User: The target is a bacterial secondary thiamine-phosphate synthase: MATGQLEIVVRGQGLHEFTRQVEGWLSSHSNGGDGLCTLFIQHTSASLLIQENADPSARVDLENWLNRLVPENDPLYTHTLEGPDDMPAHIKAALTASSLSIPVIDGRLALGTWQGIYLWEHRYHAGARRVMLHLSL

The starting design is an 85-residue minibinder: GGVLREKELARLLRKARAGRADAIEMFKLLKHYRDEVEYYAIQGDREAAREYLRDLEALAPLARDPEVARLGRAYIEETRELLAQ

Modelled complex:
């Protein structure tokens, strides 16, 4: 078993693929066999997603859709001191995943051809987000 | 998915330049270069990112499958916009 973490640099709100970083970590910690790689986002205002990594229009549509679903400045929000994107970010994270588990086959993630691993940043400002990794063999 | 290993990248480049890469192989190659542009742009290394963008621009016209060709053009547009910011 192995445990680690990645710091994922985000440019602001939206989907940020980090498949490359996970595969790099896996290649350094795998014995070439079968197992399970679990990812966990250590934040309440970002989330994780397995999604299409080929056509950019799919990402744009997903980002726009979730932003329409969870508006800023809803008069029913009472948690308002952290700026207009904060309560929406909590809701967006609550609607999406905090963890992913991906099979490892022959030392590689069992992702389909079109699948990527995404960090979904829900806040506006750029920064870094911490993702924990656990490899069970 | 994922990042191409060095040996596979070399193999795909040889096939693409010889006109022998199939649609999946060409897609993997174009996505690799798109991902490299993004990686270096995020790291602030704009010179490396532009170098990978030139490579992407040279490889995309080799795509014969219409859907892969469309993706190649979309990748170029996306990465040009990223580097214009």
């Amino acid at each position: 078993m192995a445990t680690g973490q990645l710091e994922i640099v985000v440019r602001g709100q939206g989907l940020h693929e980090f498949t490359r970083q996970v595969e790099g970590w896996l290649s350094s910690h795998s014995n070439g066999g079968d197992g399970l790689c679990t990812l966990f986002i250590q934040h309440t205002s970002a989330s994780l997603l397995i999604q299409e990594n080929a056509d950019p229009s799919a990402r744009v549509d997903l980002e726009n859709w979730l932003n329409r679903l969870v508006p800023e400045n809803d008069p029913l929000y009472t948690h308002t001191l952290e700026g207009p994107d904060d309560m929406p970010a909590h809701i967006k994270a609550a609607l999406t995943a905090s963890s992913l588990s991906i099979p490892v086959i022959d030392g590689r993630l069992a992702l389909g051809t079109w699948q990527g691993i995404y960090l979904w940043e829900h806040r506006y400002h750029a920064g870094a987000r911490r993702v924990m990794l656990h490899l069970s063999l | 998915g994922g990042v191409l290993r060095e040996k596979e990248l070399a193999r795909l480049l040889r096939k693409a330049r010889a006109g022998r890469a199939d649609a999946i192989e060409m897609f993997k190659l174009l996505k690799h270069y798109r991902d490299e542009v993004e990686y270096y742009a995020i790291q602030g290394d704009r010179e490396a990112a532009r170098e990978y963008l030139r490579d992407l621009e040279a490889l995309a016209p080799l795509a014969r499958d219409p859907e892969v060709a469309r993706l190649g053009r979309a990748y170029i547009e996306e990465t040009r916009e990223l580097l214009a910011q």

What does the site look like?

Expert: The target offers hydrophobic surface at Val9, Ala54, Pro56 and Trp114, amid the acidic Glu17, Glu23 and Asp55 and the basic Arg11, Arg20, Arg59 and Arg108. Every structure and binding change here comes from a computational model, and none is measured.

User: The first trial mutates the binder with F27N in helix 2 and L71Y in helix 4. Is this a weaker or stronger partner for the target?

Expert: Weaker, the model suggests. Neither the start nor this variant settles into a reliable pose, so contacts cannot explain the difference. The start remains the running best.

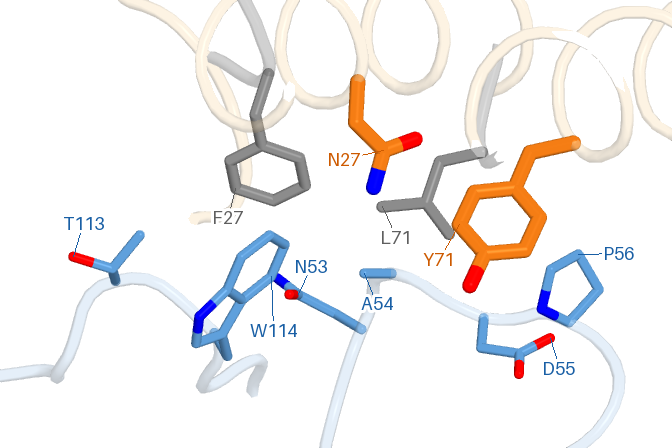
F27N and L71Y near the target's Ala54, Asp55 and Trp114, with old side chains gray, new ones orange and target residues blue. Here and below, any dashes link polar atoms that lie close in one sampled model; a bond that most other predictions lack is treated as absent in the text.

User: Do Y40F in helix 2 and R70F in helix 4 undermine the running best?

Expert: Yes, predicted binding falls. The pair removes a hydroxyl and a positive charge, but the placement is still uncertain, so the cause is unclear. Both are dropped.

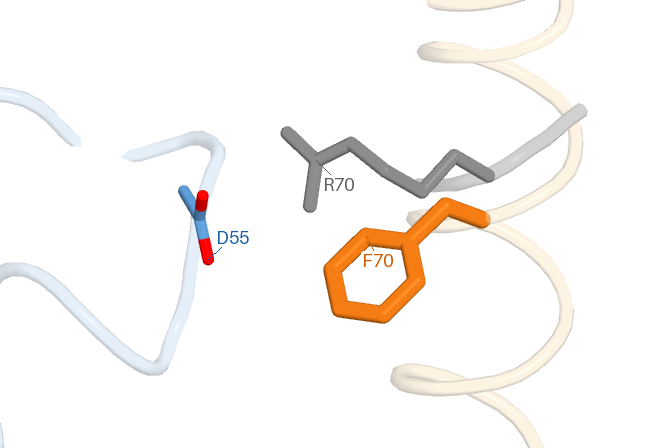
R70F beside the target's Asp55.

User: Where does a variant with R5E, in the N-terminal loop, and L71W stand relative to the running best?

Expert: Far ahead in predicted binding, and it becomes the running best. A well-defined pose appears. The binder's Trp71 rests against the target's Ala54, Asp55 and Trp114 and hydrogen-bonds to Asp55, while its Glu5 forms a salt bridge with the target's Arg108. Tryptophan offers a broad ring and a hydrogen-bond donor, both of which leucine lacks, though this trial cannot divide the credit.

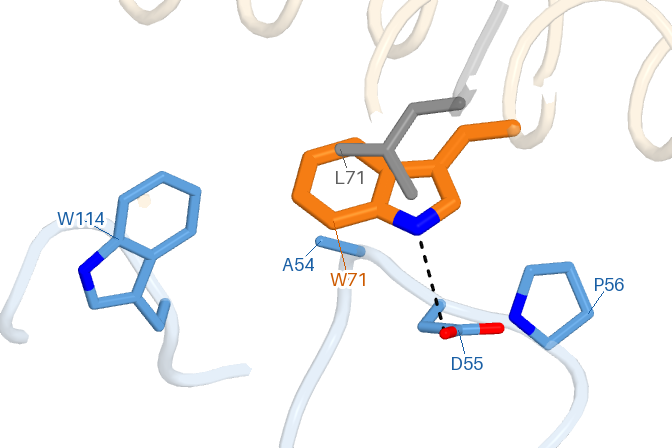
L71W among the target's Ala54, Asp55, Pro56 and Trp114.

User: How would you categorise E5R together with F27L for affinity?

Expert: Strongly affinity-reducing, by prediction, so the pair is dropped. The binder's Phe27 lies against the target's Ala54, Thr113 and Trp114, whereas Leu27 reaches only Trp114. Its Arg5 gives up the salt bridge to the target's Arg108 and lies against that like charge instead. Elsewhere, the binder's Lys31 loses the target's Glu17, and its Trp71 loses Trp114. Either mutation could be responsible.

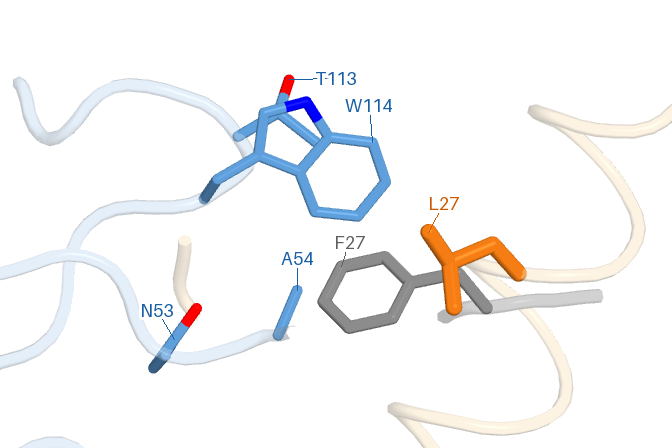
F27L facing the target's Ala54, Thr113 and Trp114.

User: Is the K31E variant, changed in helix 2, predicted to bind more strongly?

Expert: No, far more weakly, and it is set aside. The binder's Lys31 pairs with the target's Glu17 and leans on Asn53. With glutamate there, the model finds no dependable pose, probably because attraction to Glu17 turns into repulsion.

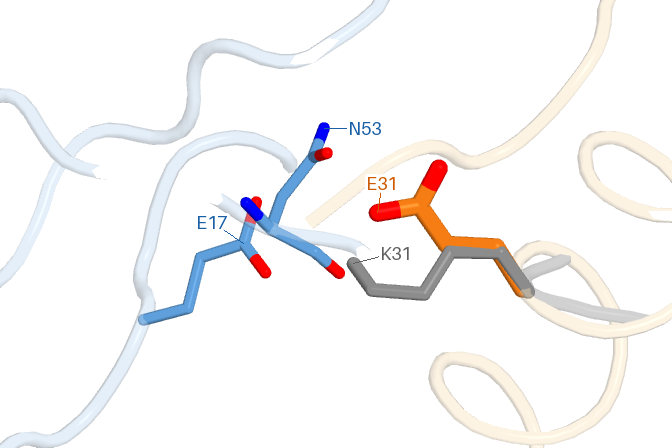
K31E overlaid on the running best's pose, by the target's Glu17 and Asn53.

User: Is binding enhanced by Y75L, in helix 4?

Expert: No, it is predicted to be greatly diminished, so tyrosine stays. The binder's Tyr75 covers the target's Ala54 and Pro56 and hydrogen-bonds to the Ala54 backbone. Leucine has neither ring nor hydroxyl, which may be why the pose becomes uncertain.

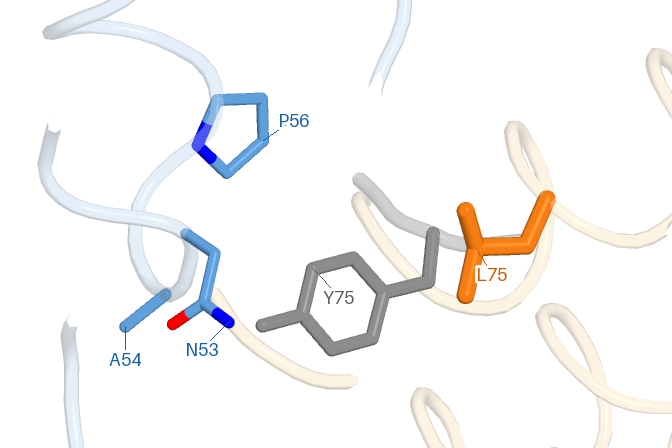
Y75L near the target's Asn53, Ala54 and Pro56.

User: Does E5R alone make a weaker or stronger partner?

Expert: Stronger, the model suggests, and this is the new running best. The binder's Glu5 pairs with the target's Arg108, whereas the restored Arg5 bridges to the target's Glu23 and lies along Arg108. Those contacts seem to outweigh the like charge. The result also points to F27L as the source of the earlier pair's large loss.

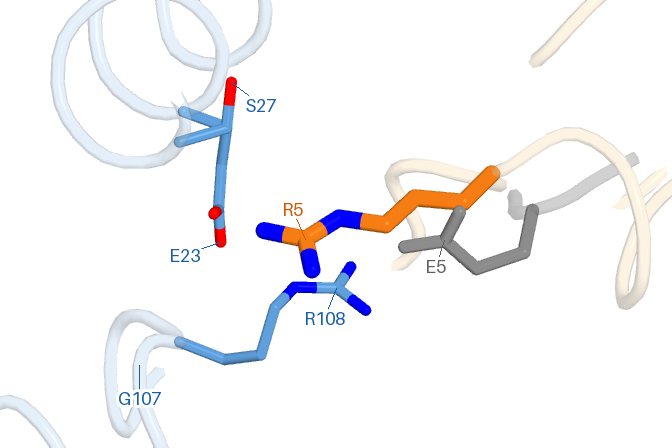
E5R between the target's Glu23 and Arg108.

User: Do R5W and Q85D, at opposite ends of the binder, undermine what the running best does well?

Expert: Yes, computed binding declines, and neither is kept. The binder's Trp5 holds none of arginine's contacts, and its Asp85 lacks the hydrogen bond from Gln85 to the target's Arg11. The N-terminus also loosens: the binder's Gly1 loses backbone hydrogen bonds to the target's Gly112 and Gln115, and its Val3 leaves Glu23. Each mutation's share is unknown.

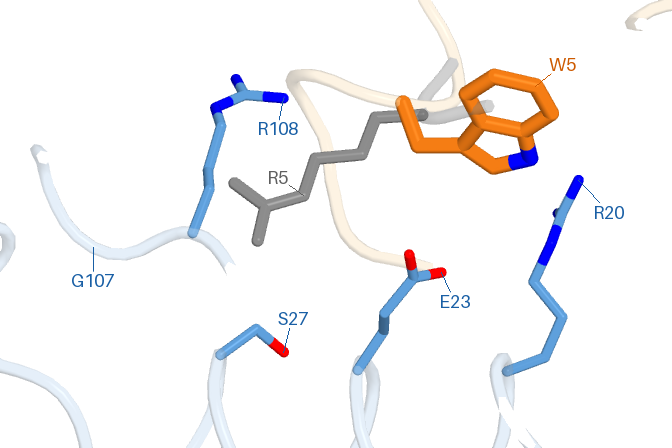
R5W near the target's Glu23, Ser27 and Arg108.

User: Where do E36H and A41R, both in helix 2, leave the design relative to the running best?

Expert: Far behind in the predictions, with no reliable pose, so both are discarded. The binder's Glu36 forms a salt bridge with the target's Arg20, which histidine cannot replace. Its Ala41 only grazes the target's Arg11, and an arginine would bring bulk and like charge there. Either or both could matter.

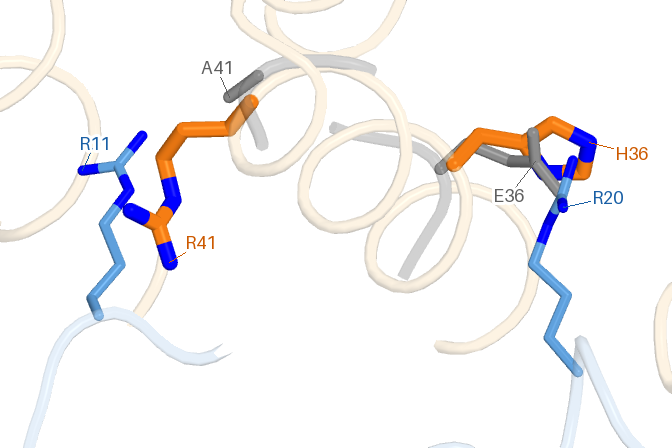
E36H and A41R overlaid on the running best's pose, by the target's Arg20 and Arg11.

User: Which affinity category fits E8H in helix 1 plus Y39L in helix 2?

Expert: Affinity-reducing, as modelled, so the running best stands. The binder's Glu8 pairs with the target's Arg108, and its Tyr39 rests on Arg20 and Gln21. Neither replacement keeps a stable contact, and the binder's Gly1 and Val3 lose part of their hold too. The lost charge and the lost ring are both plausible causes.

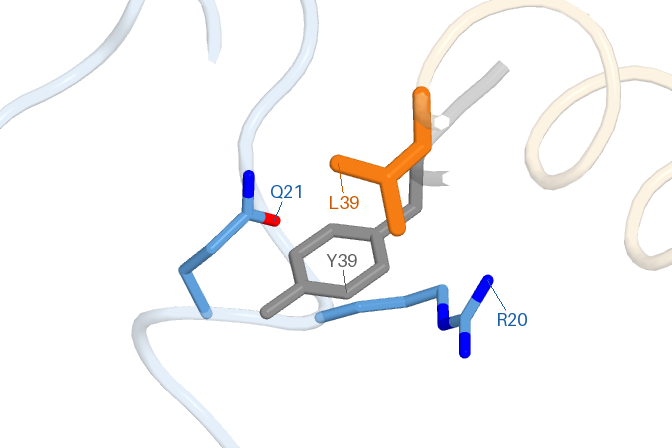
Y39L beside the target's Arg20 and Gln21.

User: Is R70E, in helix 4, predicted to bind more strongly?

Expert: No, more weakly, so arginine is retained. The binder's Arg70 forms a salt bridge with the target's Asp55, while Glu70 makes no lasting contact. The binder's Glu67 is no longer close to Asp55, but relief from that like charge apparently does not make up for the bridge.

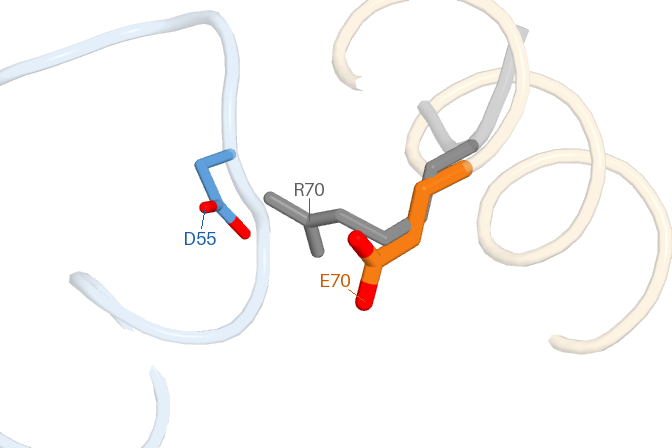
R70E next to the target's Asp55.

User: Does I42A, in helix 2, enhance binding?

Expert: No, predicted binding is essentially unaltered, and the running best keeps Ile42. Both side chains touch the target's Val9, so the extra bulk seems dispensable. In the variant, the binder's Arg34 moves from the target's Arg59 to bond with Glu17 and the Asn53 backbone, and its Phe27 reaches Asn53, without a net gain.

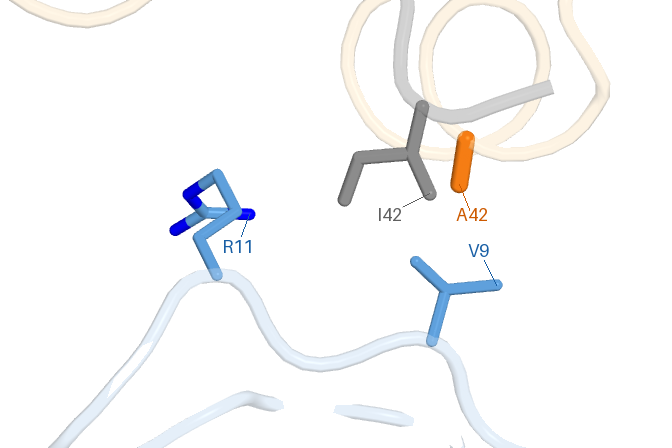
I42A near the target's Val9 and Arg11.

User: Do R5A and E8D together make a weaker or stronger partner?

Expert: Weaker, by prediction, and they are not carried forward. The binder's Ala5 loses the target's Glu23 and Arg108. Its Asp8 keeps the negative charge but not the bridge to Arg108, perhaps because it is a carbon shorter than glutamate. Its Gly1 also loses the bond to the target's Gln115. The two effects cannot be separated.

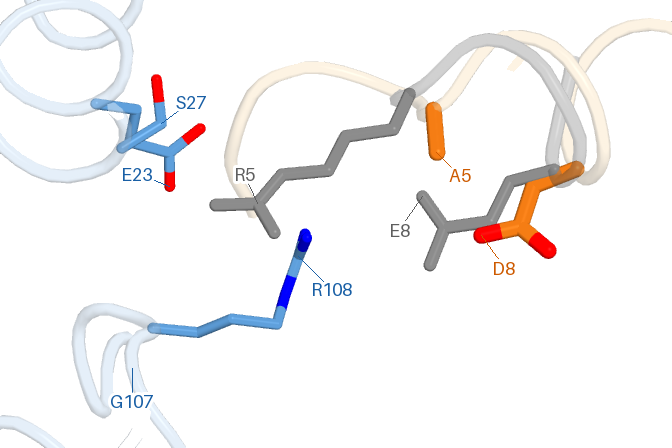
R5A and E8D near the target's Glu23 and Arg108.

User: Do E38D in helix 2 and A74P in helix 4 undermine the running best?

Expert: Yes, severely in the model, which no longer places the binder with confidence. Both are dropped. The binder's Glu38 only brushes the target's Glu17, while its Ala74 sits against Pro56. Proline tends to break helices, so A74P is the likelier cause, though it is not tested alone.

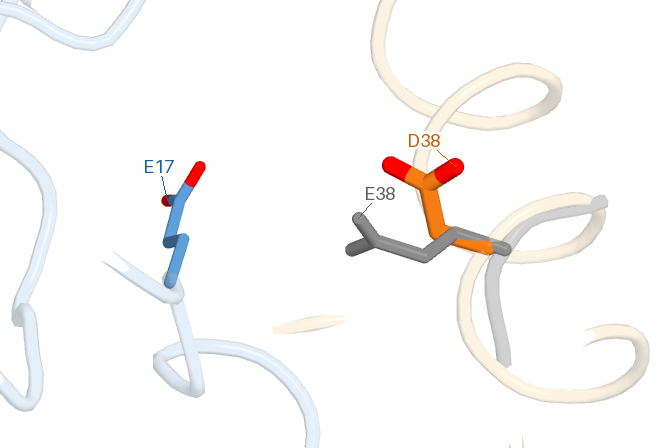
E38D overlaid on the running best's pose, by the target's Glu17.

User: Where does R5H stand against the running best?

Expert: Behind it in predicted binding, so Arg5 stays. The binder's His5 keeps neither the salt bridge to the target's Glu23 nor the packing along Arg108. Histidine is shorter and mostly uncharged, which suggests that reach and positive charge serve this position best.

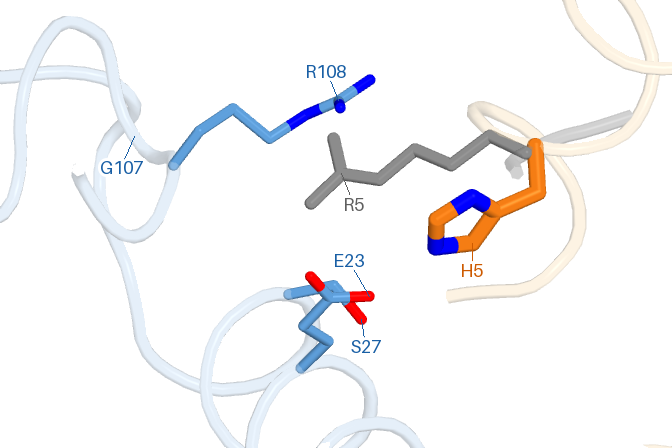
R5H near the target's Glu23, Ser27 and Arg108.

User: How would you categorise W71R for affinity?

Expert: As strongly affinity-reducing in the predictions, so tryptophan remains. Arginine could in principle pair with the target's Asp55, yet no reliable pose survives. The broad ring of the binder's Trp71, set against the target's Ala54 and Trp114, appears to supply something that charge cannot.

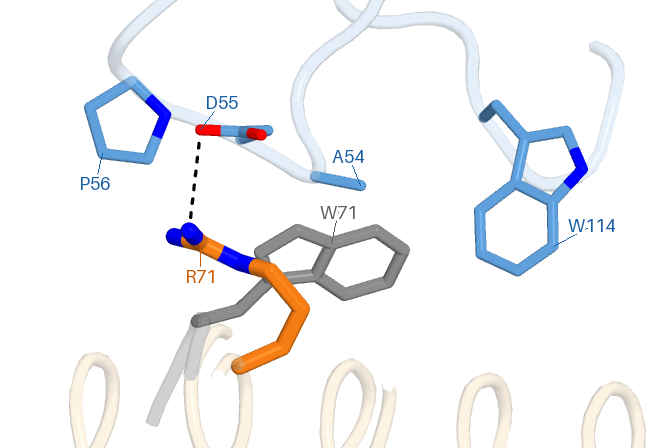
W71R among the target's Ala54, Asp55, Pro56 and Trp114.

User: With Arg5 now in the binder, is K31E predicted to bind more strongly?

Expert: No, far more weakly again, and lysine is kept. The binder's Lys31 still pairs with the target's Glu17 and touches Asn53, and Glu31 again leaves the pose unresolved. Arg5 does not appear to compensate for reversing this charge.

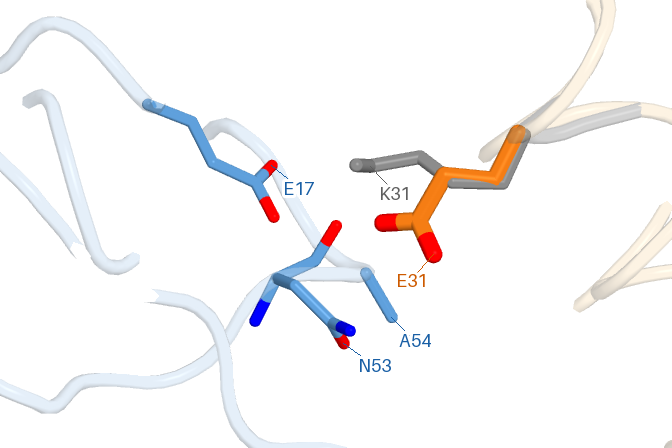
K31E overlaid on the running best's pose, by the target's Glu17, Asn53 and Ala54.

User: Is binding enhanced by D35P, in helix 2?

Expert: No, it is computed to be greatly diminished, with no dependable pose, and it is discarded. The binder's Asp35 sits near the target's Glu17, so removing its charge might seem helpful. But proline probably distorts the helix that presents the binder's Lys31, Glu36 and Tyr39.

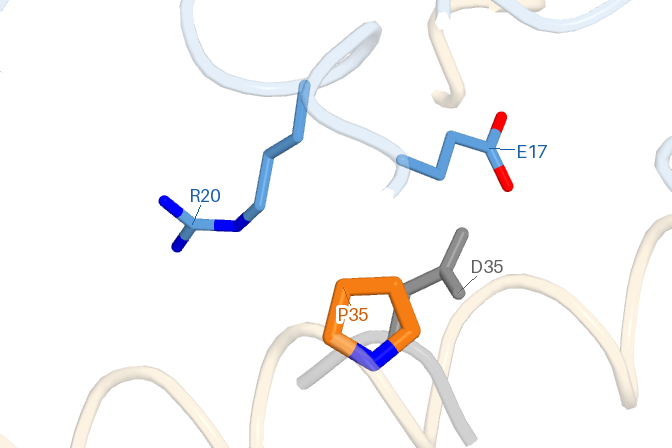
D35P overlaid on the running best's pose, by the target's Glu17 and Arg20.

User: Which design is best overall?

Expert: The one from the single E5R trial: GGVLREKELARLLRKARAGRADAIEMFKLLKHYRDEVEYYAIQGDREAAREYLRDLEALAPLARDPEVARWGRAYIEETRELLAQ

It has a confident modelled interface and is predicted to bind far better than the start. Because position 5 returns to arginine, L71W is the only net mutation and accounts for that gain.

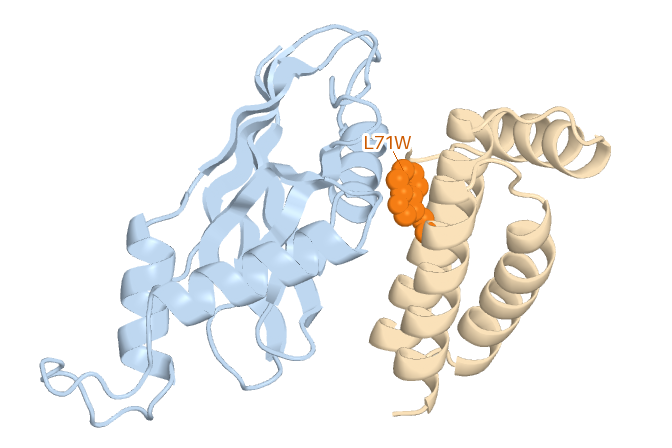
The whole final complex, with the target pale blue, the binder pale orange and the side chain that differs from the start, Trp71, as orange spheres.

User: What does this target want from a binder?

Expert: The predictions favor aromatic side chains over the target's patch of Ala54, Pro56 and Trp114. On the binder, that means tryptophan at 71, which also hydrogen-bonds to the target's Asp55, tyrosine at 75 and, by inference, phenylalanine at 27. Leucine fares much worse at each.

Around that patch, they favor long, complementary charges: the binder's Lys31 for the target's Glu17, Arg70 for Asp55 and Arg5 for Glu23. The binder's Glu8 and Glu36, facing the target's Arg108 and Arg20, also look useful, as does its Tyr39, but these are only changed alongside other mutations. Binder position 42 tolerates alanine.

The changes to avoid, according to the predictions, are shrinking the central aromatics, replacing Trp71 with arginine, putting acids at 31 or 70, and placing proline within the helices that face the target.